The target was 8-oxo-dGTP diphosphatase from Roseobacteraceae, possibly one domain of it, with this sequence: MLFLGEDLLVIRRDHTAGIPWPGYLDFPGGGREAGESPEACALRETREEVGLDLPEDALIWRHRHGQAWFFAAHLPAERVGDVSFGDEGYGWQLMPPQEYAAREDAIPHFRALLSAYLSGRP
The binder was a nanobody, numbered sequentially along its chain, and the first baseline was: QVQLVESGGGLVQSGDSLRLSCTASGRTSFIIAMGWYRQAPGKRRELVADISLFDSTNYADSVKGRFTISRDNTKDTVYLQMNSLKPEDTAVYYCNAYDNDAREEYWGKGTQVTVSS

Co-folded model of the target and the binder:
Amino acid sequence: MLFLGEDLLVIRRDHTAGIPWPGYLDFPGGGREAGESPEACALRETREEVGLDLPEDALIWRHRHGQAWFFAAHLPAERVGDVSFGDEGYGWQLMPPQEYAAREDAIPHFRALLSAYLSGRP
Amino acid sequence: QVQLVESGGGLVQSGDSLRLSCTASGRTSFIIAMGWYRQAPGKRRELVADISLFDSTNYADSVKGRFTISRDNTKDTVYLQMNSLKPEDTAVYYCNAYDNDAREEYWGKGTQVTVSS
């Protein structure tokens, strides 16, 4: 989960039939490479998908489910100009986190993840 | 590769209960969501229930209050408790799992549930 200012960065998934969650709103991420830590994977996938370089200490929240890891990071809203969207998916946008949580095209497990993160914020 | 094995289907009468189970094996450590879909003859496969991160559950409106999804402590086995079964619940029930690392879903072979009036 990557925030630019108060807004969540989301990626529109491919509409291809037969894939999971076709056309749903996704977060930056992907599978780990051999020998890669979960943190290193999150930083690499963010750079690859949306062109943003994150320091490892920007990962301020983490959750593990089995071997799957999920992170939250915050950048200043000004970093929106640095976004360079890759060729995976149908684009990206910023969205208030409360809007994502209410959308029918939000991925159910990410809706749960976001709700858990937001409930723990002061 | 992940394999899903369903059990617990059968023939029952209207008003009866059944409990389905599904066990995942193979590369299961990246599975973050498991659930049940069903397909009646001549209809599209539809979601029945799923369970994901933080034991968050989602149910089809047609089964809310009658069906309960749960997961064992290993998170490799899910259960569907089906109460107050109706003839319209007759379908093949498929287990489904989502692997977050591969971004792929897996399907079981299905188990038949038949509810007679």
All structures and effects described here were computed by a prediction model, and none has been confirmed by experiment.

## Trial 1: S52D and N100Y

Two substitutions were made together, S52D in CDR2 and N100Y in CDR3, and predicted binding was much weaker. In the baseline, S52 packed against the target's H109 and N100 against its F70. The model could not place the double variant with confidence, so its new contacts cannot be read. A likely reason is that a charge at 52 and a bulky ring at 100 suited these sites poorly, but the pair does not show which mattered more. The baseline stayed as it was.

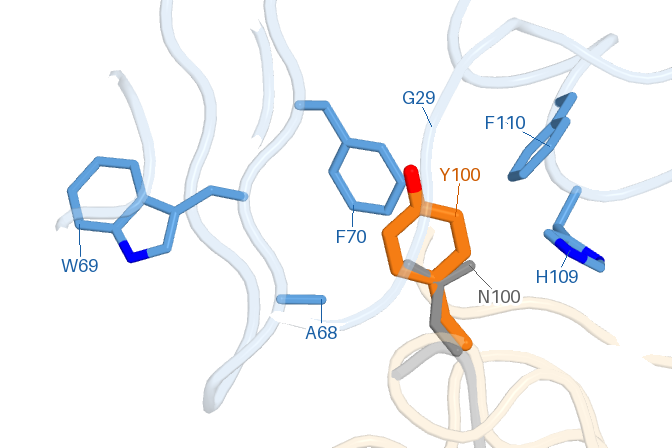
Close-up of N100Y, with the old side chain in gray, the new one in orange and target residues including F70 and H109 in blue. Here and below, any dashes link polar atoms that lie close in one sampled model; the text follows the consensus of the predictions, so the two can differ.

## Trial 2: S52V and F54Y

S52V and F54Y, both in CDR2, were predicted to improve binding by a large margin. V52 kept the contact with the target's H109 and added one with P108. F54 had lain against H63, A112, L113 and A116; Y54 kept all of these but A112, reached R121, and formed hydrogen bonds to H63 and to the backbone of P122. The gain probably came from added nonpolar contact at 52 and a hydroxyl at 54 that could hydrogen-bond, though the two shares cannot be separated. Both substitutions were carried into the new baseline.

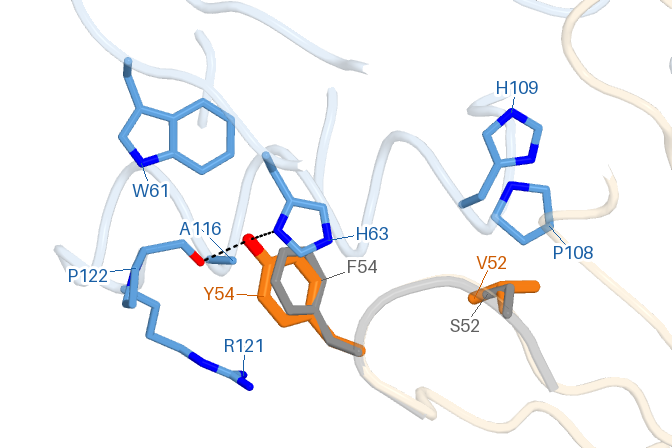
Close-up of S52V and F54Y beside the target's H63, P108, H109, R121 and P122.

## Trial 3: L53G and Y98N

Next came L53G in CDR2 with Y98N in CDR3, and predicted affinity was far lower. L53 had touched the target's H65, F70, H109 and L113, while Y98 had covered P20, W21 and H109. No reliable placement emerged for the variant. The pair removed a nonpolar side chain and an aromatic one from a largely nonpolar and aromatic surface, which probably explains the loss, without dividing the blame. Neither was kept.

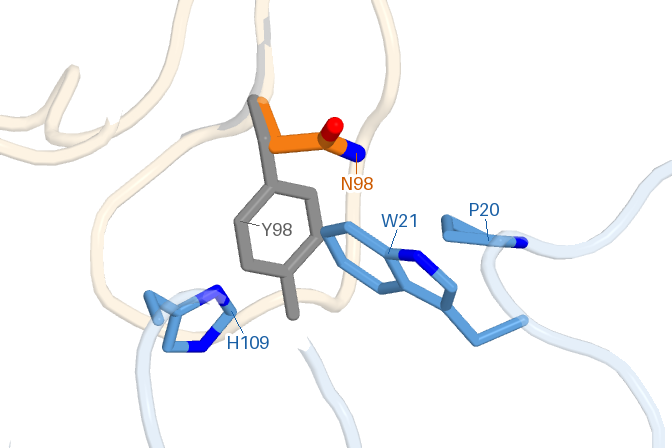
Close-up of Y98N, laid onto the earlier design's pose, near the target's P20, W21 and H109.

## Trial 4: I32N and N58S

I32N in CDR1 and N58S in CDR2 were predicted to impair binding severely. I32 had packed against the target's H65, F70 and H109, whereas N58 had made only marginal contact with P108 and R111. The variant's pose was too uncertain to interpret. The more extensive contacts at 32 make the exchange of a nonpolar side chain for a polar one the likelier cause, but this trial alone could not prove it. The baseline was unchanged.

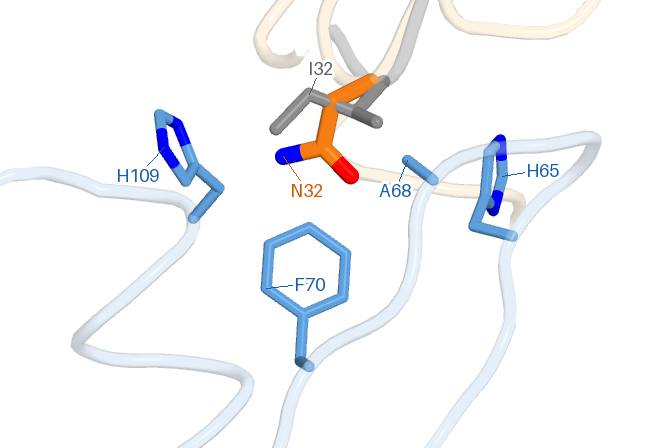
Close-up of I32N, laid onto the earlier design's pose, near the target's H65, F70 and H109.

## Trial 5: D50W

D50W, at the start of CDR2, was tried alone, and predicted binding became much weaker. D50 had only grazed the target's P108, so little direct contact was at stake. With the variant's pose unresolved, the contacts do not explain the result; the much greater size of tryptophan may have disturbed the surroundings. D50 was retained.

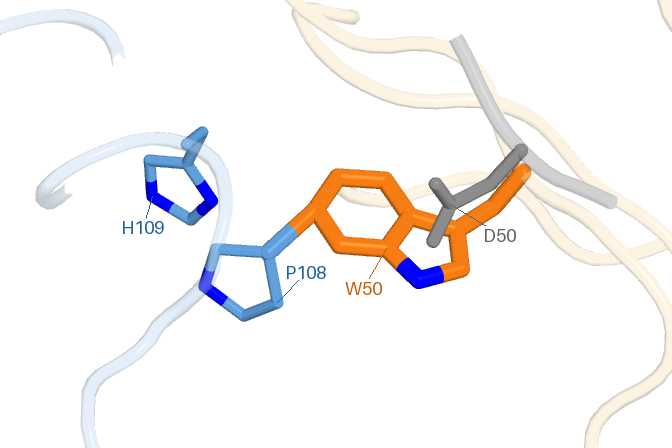
Close-up of D50W near the target's P108 and H109.

## Trial 6: I32K

I32K returned to the CDR1 position of trial 4, this time by itself, and predicted affinity again fell by a wide margin. The isoleucine had rested on the target's H65, F70 and H109. Lysine is long and positively charged, and it probably could not replace that nonpolar contact, although the model gave no dependable pose to inspect. The baseline kept I32.

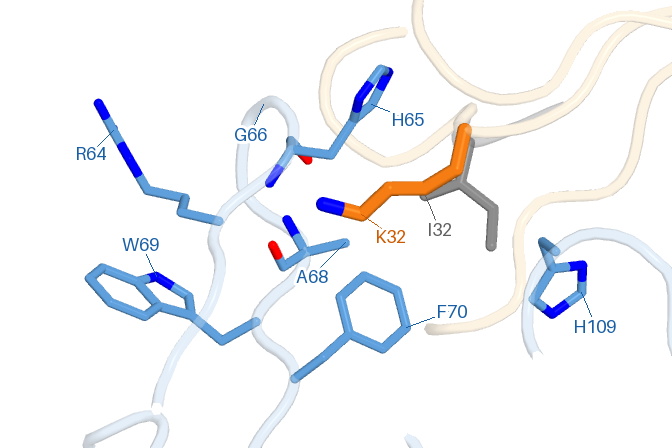
Close-up of I32K, laid onto the earlier design's pose, near the target's H65, F70 and H109.

## Trial 7: I32K and R103L

I32K was now combined with R103L in CDR3, and the pair was predicted to bind far less well than the baseline. R103 had formed salt bridges with the target's D26 and E49 and a hydrogen bond to the backbone of G29, despite having the like-charged R13 close by. Leucine can make none of these polar interactions. Even so, I32K had already been heavily unfavorable alone, so the share due to R103L remained open. Both were dropped.

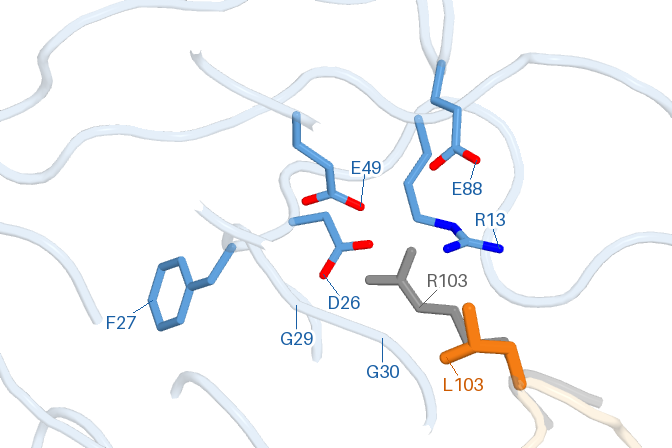
Close-up of R103L, laid onto the earlier design's pose, near the target's R13, D26, G29 and E49.

## Trial 8: S56L and N100V

With S56L in CDR2 and N100V in CDR3, predicted binding was much weaker. S56 had made only slight contact with the target's A112, and N100 had packed against F70. The model was not confident where the variant sat. Both changes replaced a polar side chain with a nonpolar one, which may have been unsuitable at either site, and the pair leaves the cause undivided. The baseline stood.

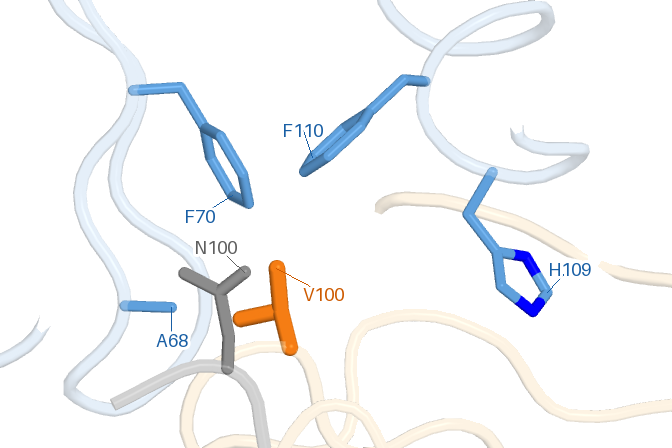
Close-up of N100V near the target's A68, F70 and H109.

## Trial 9: Y98L

Y98L, a single substitution in CDR3, was predicted to impair binding greatly. Y98 had packed against the target's P20, W21 and H109. Leucine is still nonpolar but lacks the aromatic ring, so the loss suggests that general greasiness was not enough beside these residues. The variant's own contacts could not be read with confidence. Y98 was kept.

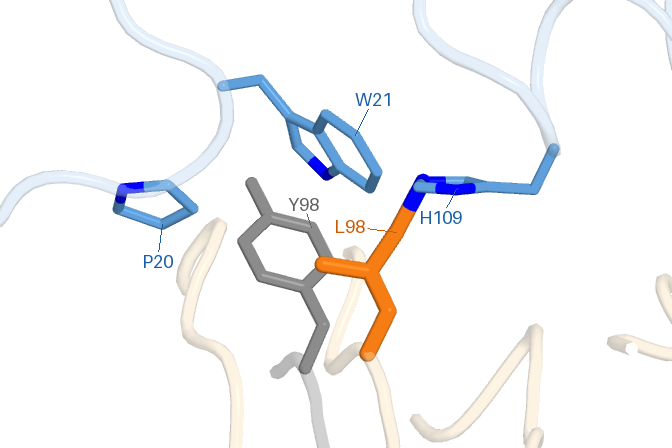
Close-up of Y98L near the target's P20, W21 and H109.

## Trial 10: Y54S and N100T

Y54S in CDR2 was paired with N100T in CDR3, and predicted affinity was far lower. Y54 had combined packing on the target's H63, L113, A116 and R121 with hydrogen bonds to H63 and the backbone of P122; N100 had lain against F70. Serine keeps a hydroxyl but loses the ring, and so probably much of the packing. The effect of N100T was not isolated, and the pose was unclear. Neither substitution was adopted.

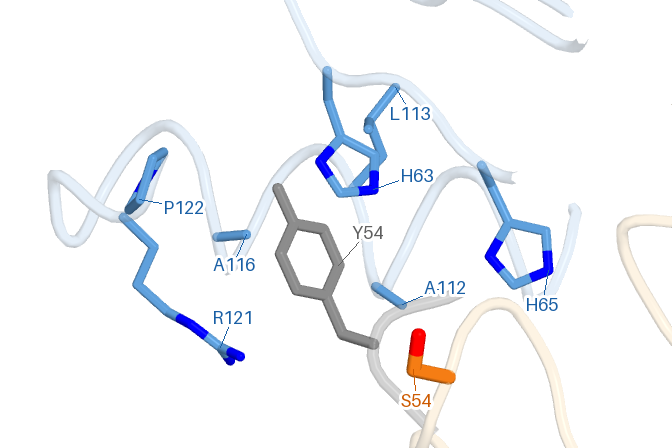
Close-up of Y54S, laid onto the earlier design's pose, near the target's H63, L113, A116, R121 and P122.

## Trial 11: S56R

S56R was tested alone in CDR2, and predicted binding was much weaker. Here the new contacts could be read: R56 packed against the target's A112, where S56 had made only slight contact. Meanwhile, the neighboring Y54 lost its packing on R121 and its hydrogen bond to the backbone of P122. The large, charged side chain probably gained less than its neighbor gave up. S56 stayed in place.

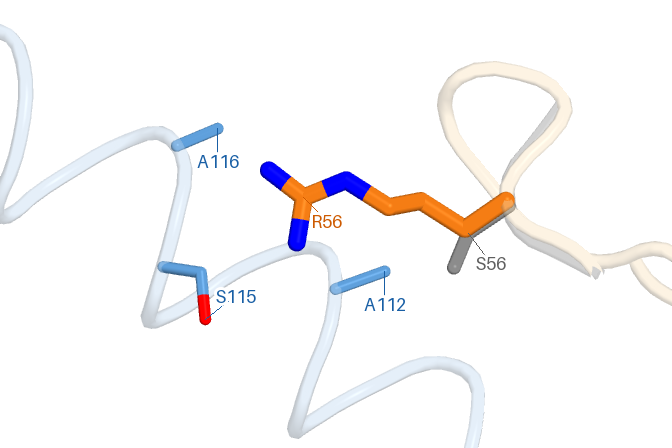
Close-up of S56R near the target's A112, S115 and A116.

## Trial 12: F30G

F30G, in CDR1, was predicted to impair binding severely. F30 had packed against the target's R32 and Q67. Glycine has no side chain to cover them, which is the simplest explanation for the loss, although the variant's pose was not resolved with confidence. The phenylalanine remained in the baseline.

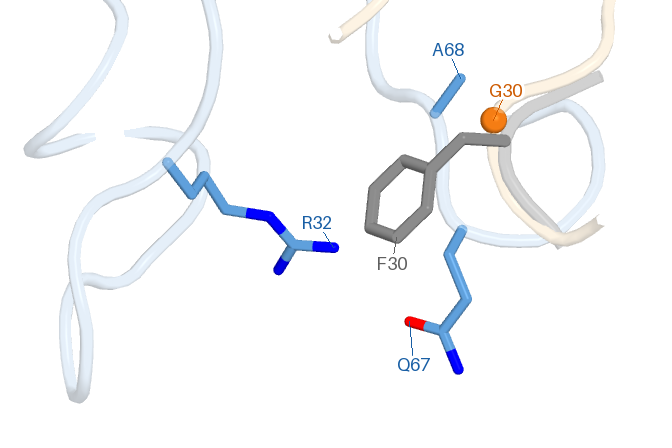
Close-up of F30G, laid onto the earlier design's pose, near the target's R32 and Q67.

## Trial 13: D101Y

When D101Y was introduced in CDR3, predicted affinity dropped sharply. D101 had packed against the target's G31, shared a backbone-to-backbone hydrogen bond with it, and used its side chain to hydrogen-bond to the backbone of R32. Tyrosine is far bulkier and lacks the carboxylate, so it probably could not take over that compact role. No trustworthy pose was available to check this. D101 was retained.

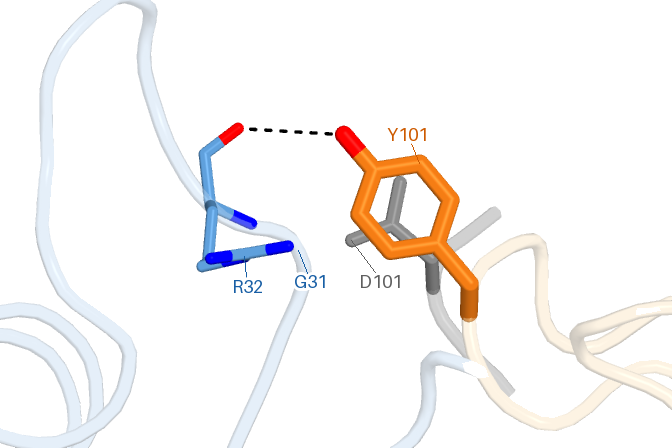
Close-up of D101Y near the target's G31 and R32.

## Trial 14: S29H and L53I

S29H in CDR1 and L53I in CDR2 were introduced together, and predicted binding was much weaker. Yet most contacts survived. H29 still packed against the target's Q67 and kept the backbone-to-backbone hydrogen bond to it; I53 held H65, H109 and L113 but lost F70; and Y54 gained A112. The missing F70 contact may have contributed, but these modest changes do not account for so large an effect. The baseline was left alone.

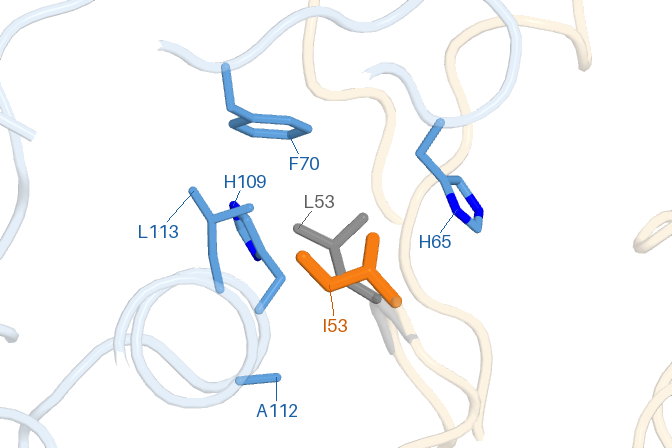
Close-up of L53I near the target's H65, F70, H109 and L113.

## Trial 15: N100G

N100G isolated the CDR3 position that had so far changed only in pairs, and it was predicted to impair binding greatly. N100 had packed against the target's F70, and glycine offers no side chain to do so. That absence is the likely reason, though the pose was again uncertain. N100 was kept.

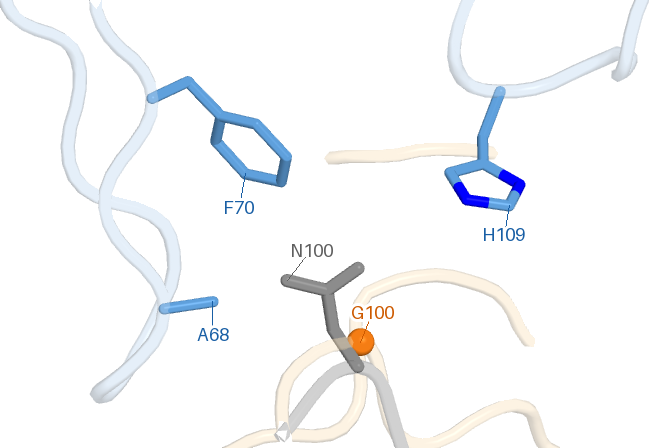
Close-up of N100G near the target's A68, F70 and H109.

## Trial 16: E105F

E105F, near the end of CDR3, gave plainly stronger predicted binding. E105 had packed against the target's P20; F105 kept that contact and added W21. Elsewhere, R103 lost its hydrogen bond to the backbone of G29 and its salt bridge with E49. The added aromatic contact probably outweighed those losses. F105 joined V52 and Y54 in the baseline.

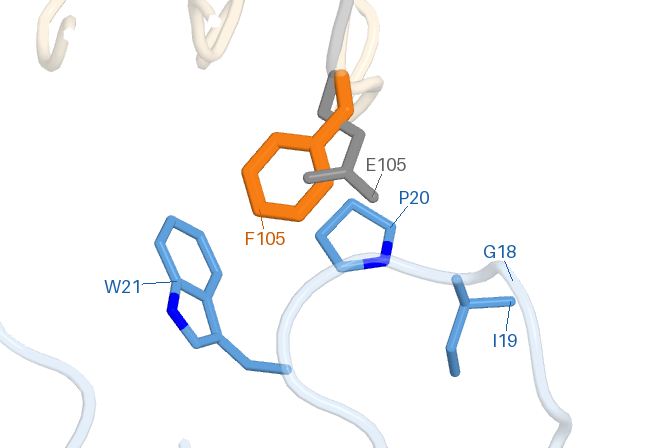
Close-up of E105F near the target's P20 and W21.

## Trial 17: S29Q

With S29Q in CDR1, predicted affinity was far lower. S29 had packed against the target's Q67 and formed a backbone-to-backbone hydrogen bond with it. That bond does not depend on the serine side chain, but the larger glutamine may have disturbed the close approach. The unresolved pose left this untested, and S29 remained.

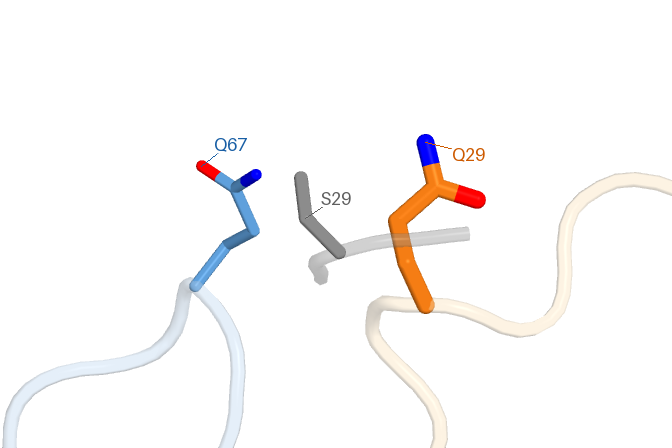
Close-up of S29Q near the target's Q67.

## Trial 18: R103N

R103N, in CDR3, was predicted to weaken binding greatly. In the current baseline, R103 still formed a salt bridge with the target's D26, with R13 nearby. Asparagine is shorter and uncharged, so it could not preserve that salt bridge; removing the like charge near R13 evidently did not compensate. The model settled on no confident pose, and R103 was kept.

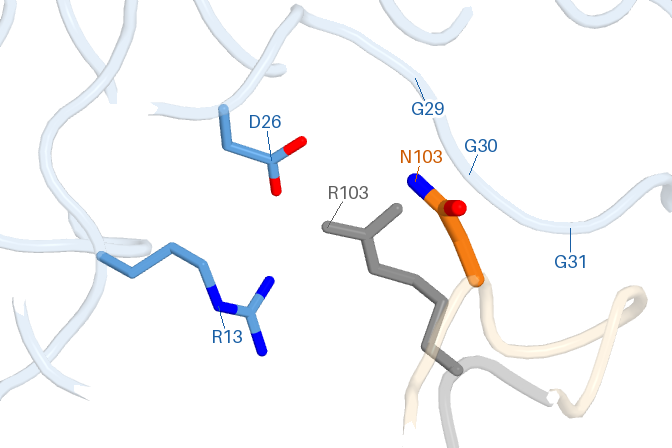
Close-up of R103N near the target's R13, D26 and G29.

## The resulting design

The best design overall was the baseline after trial 16, which differs from the starting sequence by S52V, F54Y and E105F. Its predicted affinity was far higher than that of the start, and its sequence was: QVQLVESGGGLVQSGDSLRLSCTASGRTSFIIAMGWYRQAPGKRRELVADIVLYDSTNYADSVKGRFTISRDNTKDTVYLQMNSLKPEDTAVYYCNAYDNDAREFYWGKGTQVTVSS

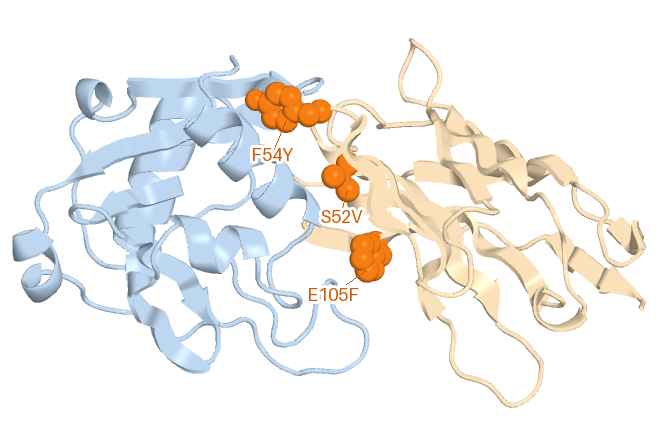
The whole final complex, with the target in pale blue, the binder in pale orange and the side chains that differ from the start as orange spheres.

## What this target wants from a binder

The predictions favor a largely nonpolar and aromatic binding face, held in place by a few well-placed polar groups. At 32, isoleucine suits the target's H65, F70 and H109, and lysine should be avoided. Leucine at 53 serves much the same area, but it was changed only in pairs, so its strict preference is unproven. Phenylalanine at 30 covers R32 and Q67, and glycine there is unfavorable.

Tyrosine at 98 is favored beside P20, W21 and H109, where leucine was a poor substitute. Phenylalanine at 105 extends the aromatic contact with P20 and W21. In CDR2, valine at 52 and tyrosine at 54 were favored together, and their separate contributions remain unknown.

The polar positions are just as selective. Arginine at 103 should be kept for D26, and aspartate at 101 for G31 and the backbone of R32. Asparagine at 100 is favored against F70: glycine failed alone in the predictions, while tyrosine, valine and threonine did so only in pairs. A small serine at 29 is favored beside Q67 over glutamine, with histidine tested only in a pair.

Light contact does not make a position free to change. Tryptophan at 50 and arginine at 56 were both strongly unfavorable, so bulk is best avoided there. The effect of N58S remains unresolved.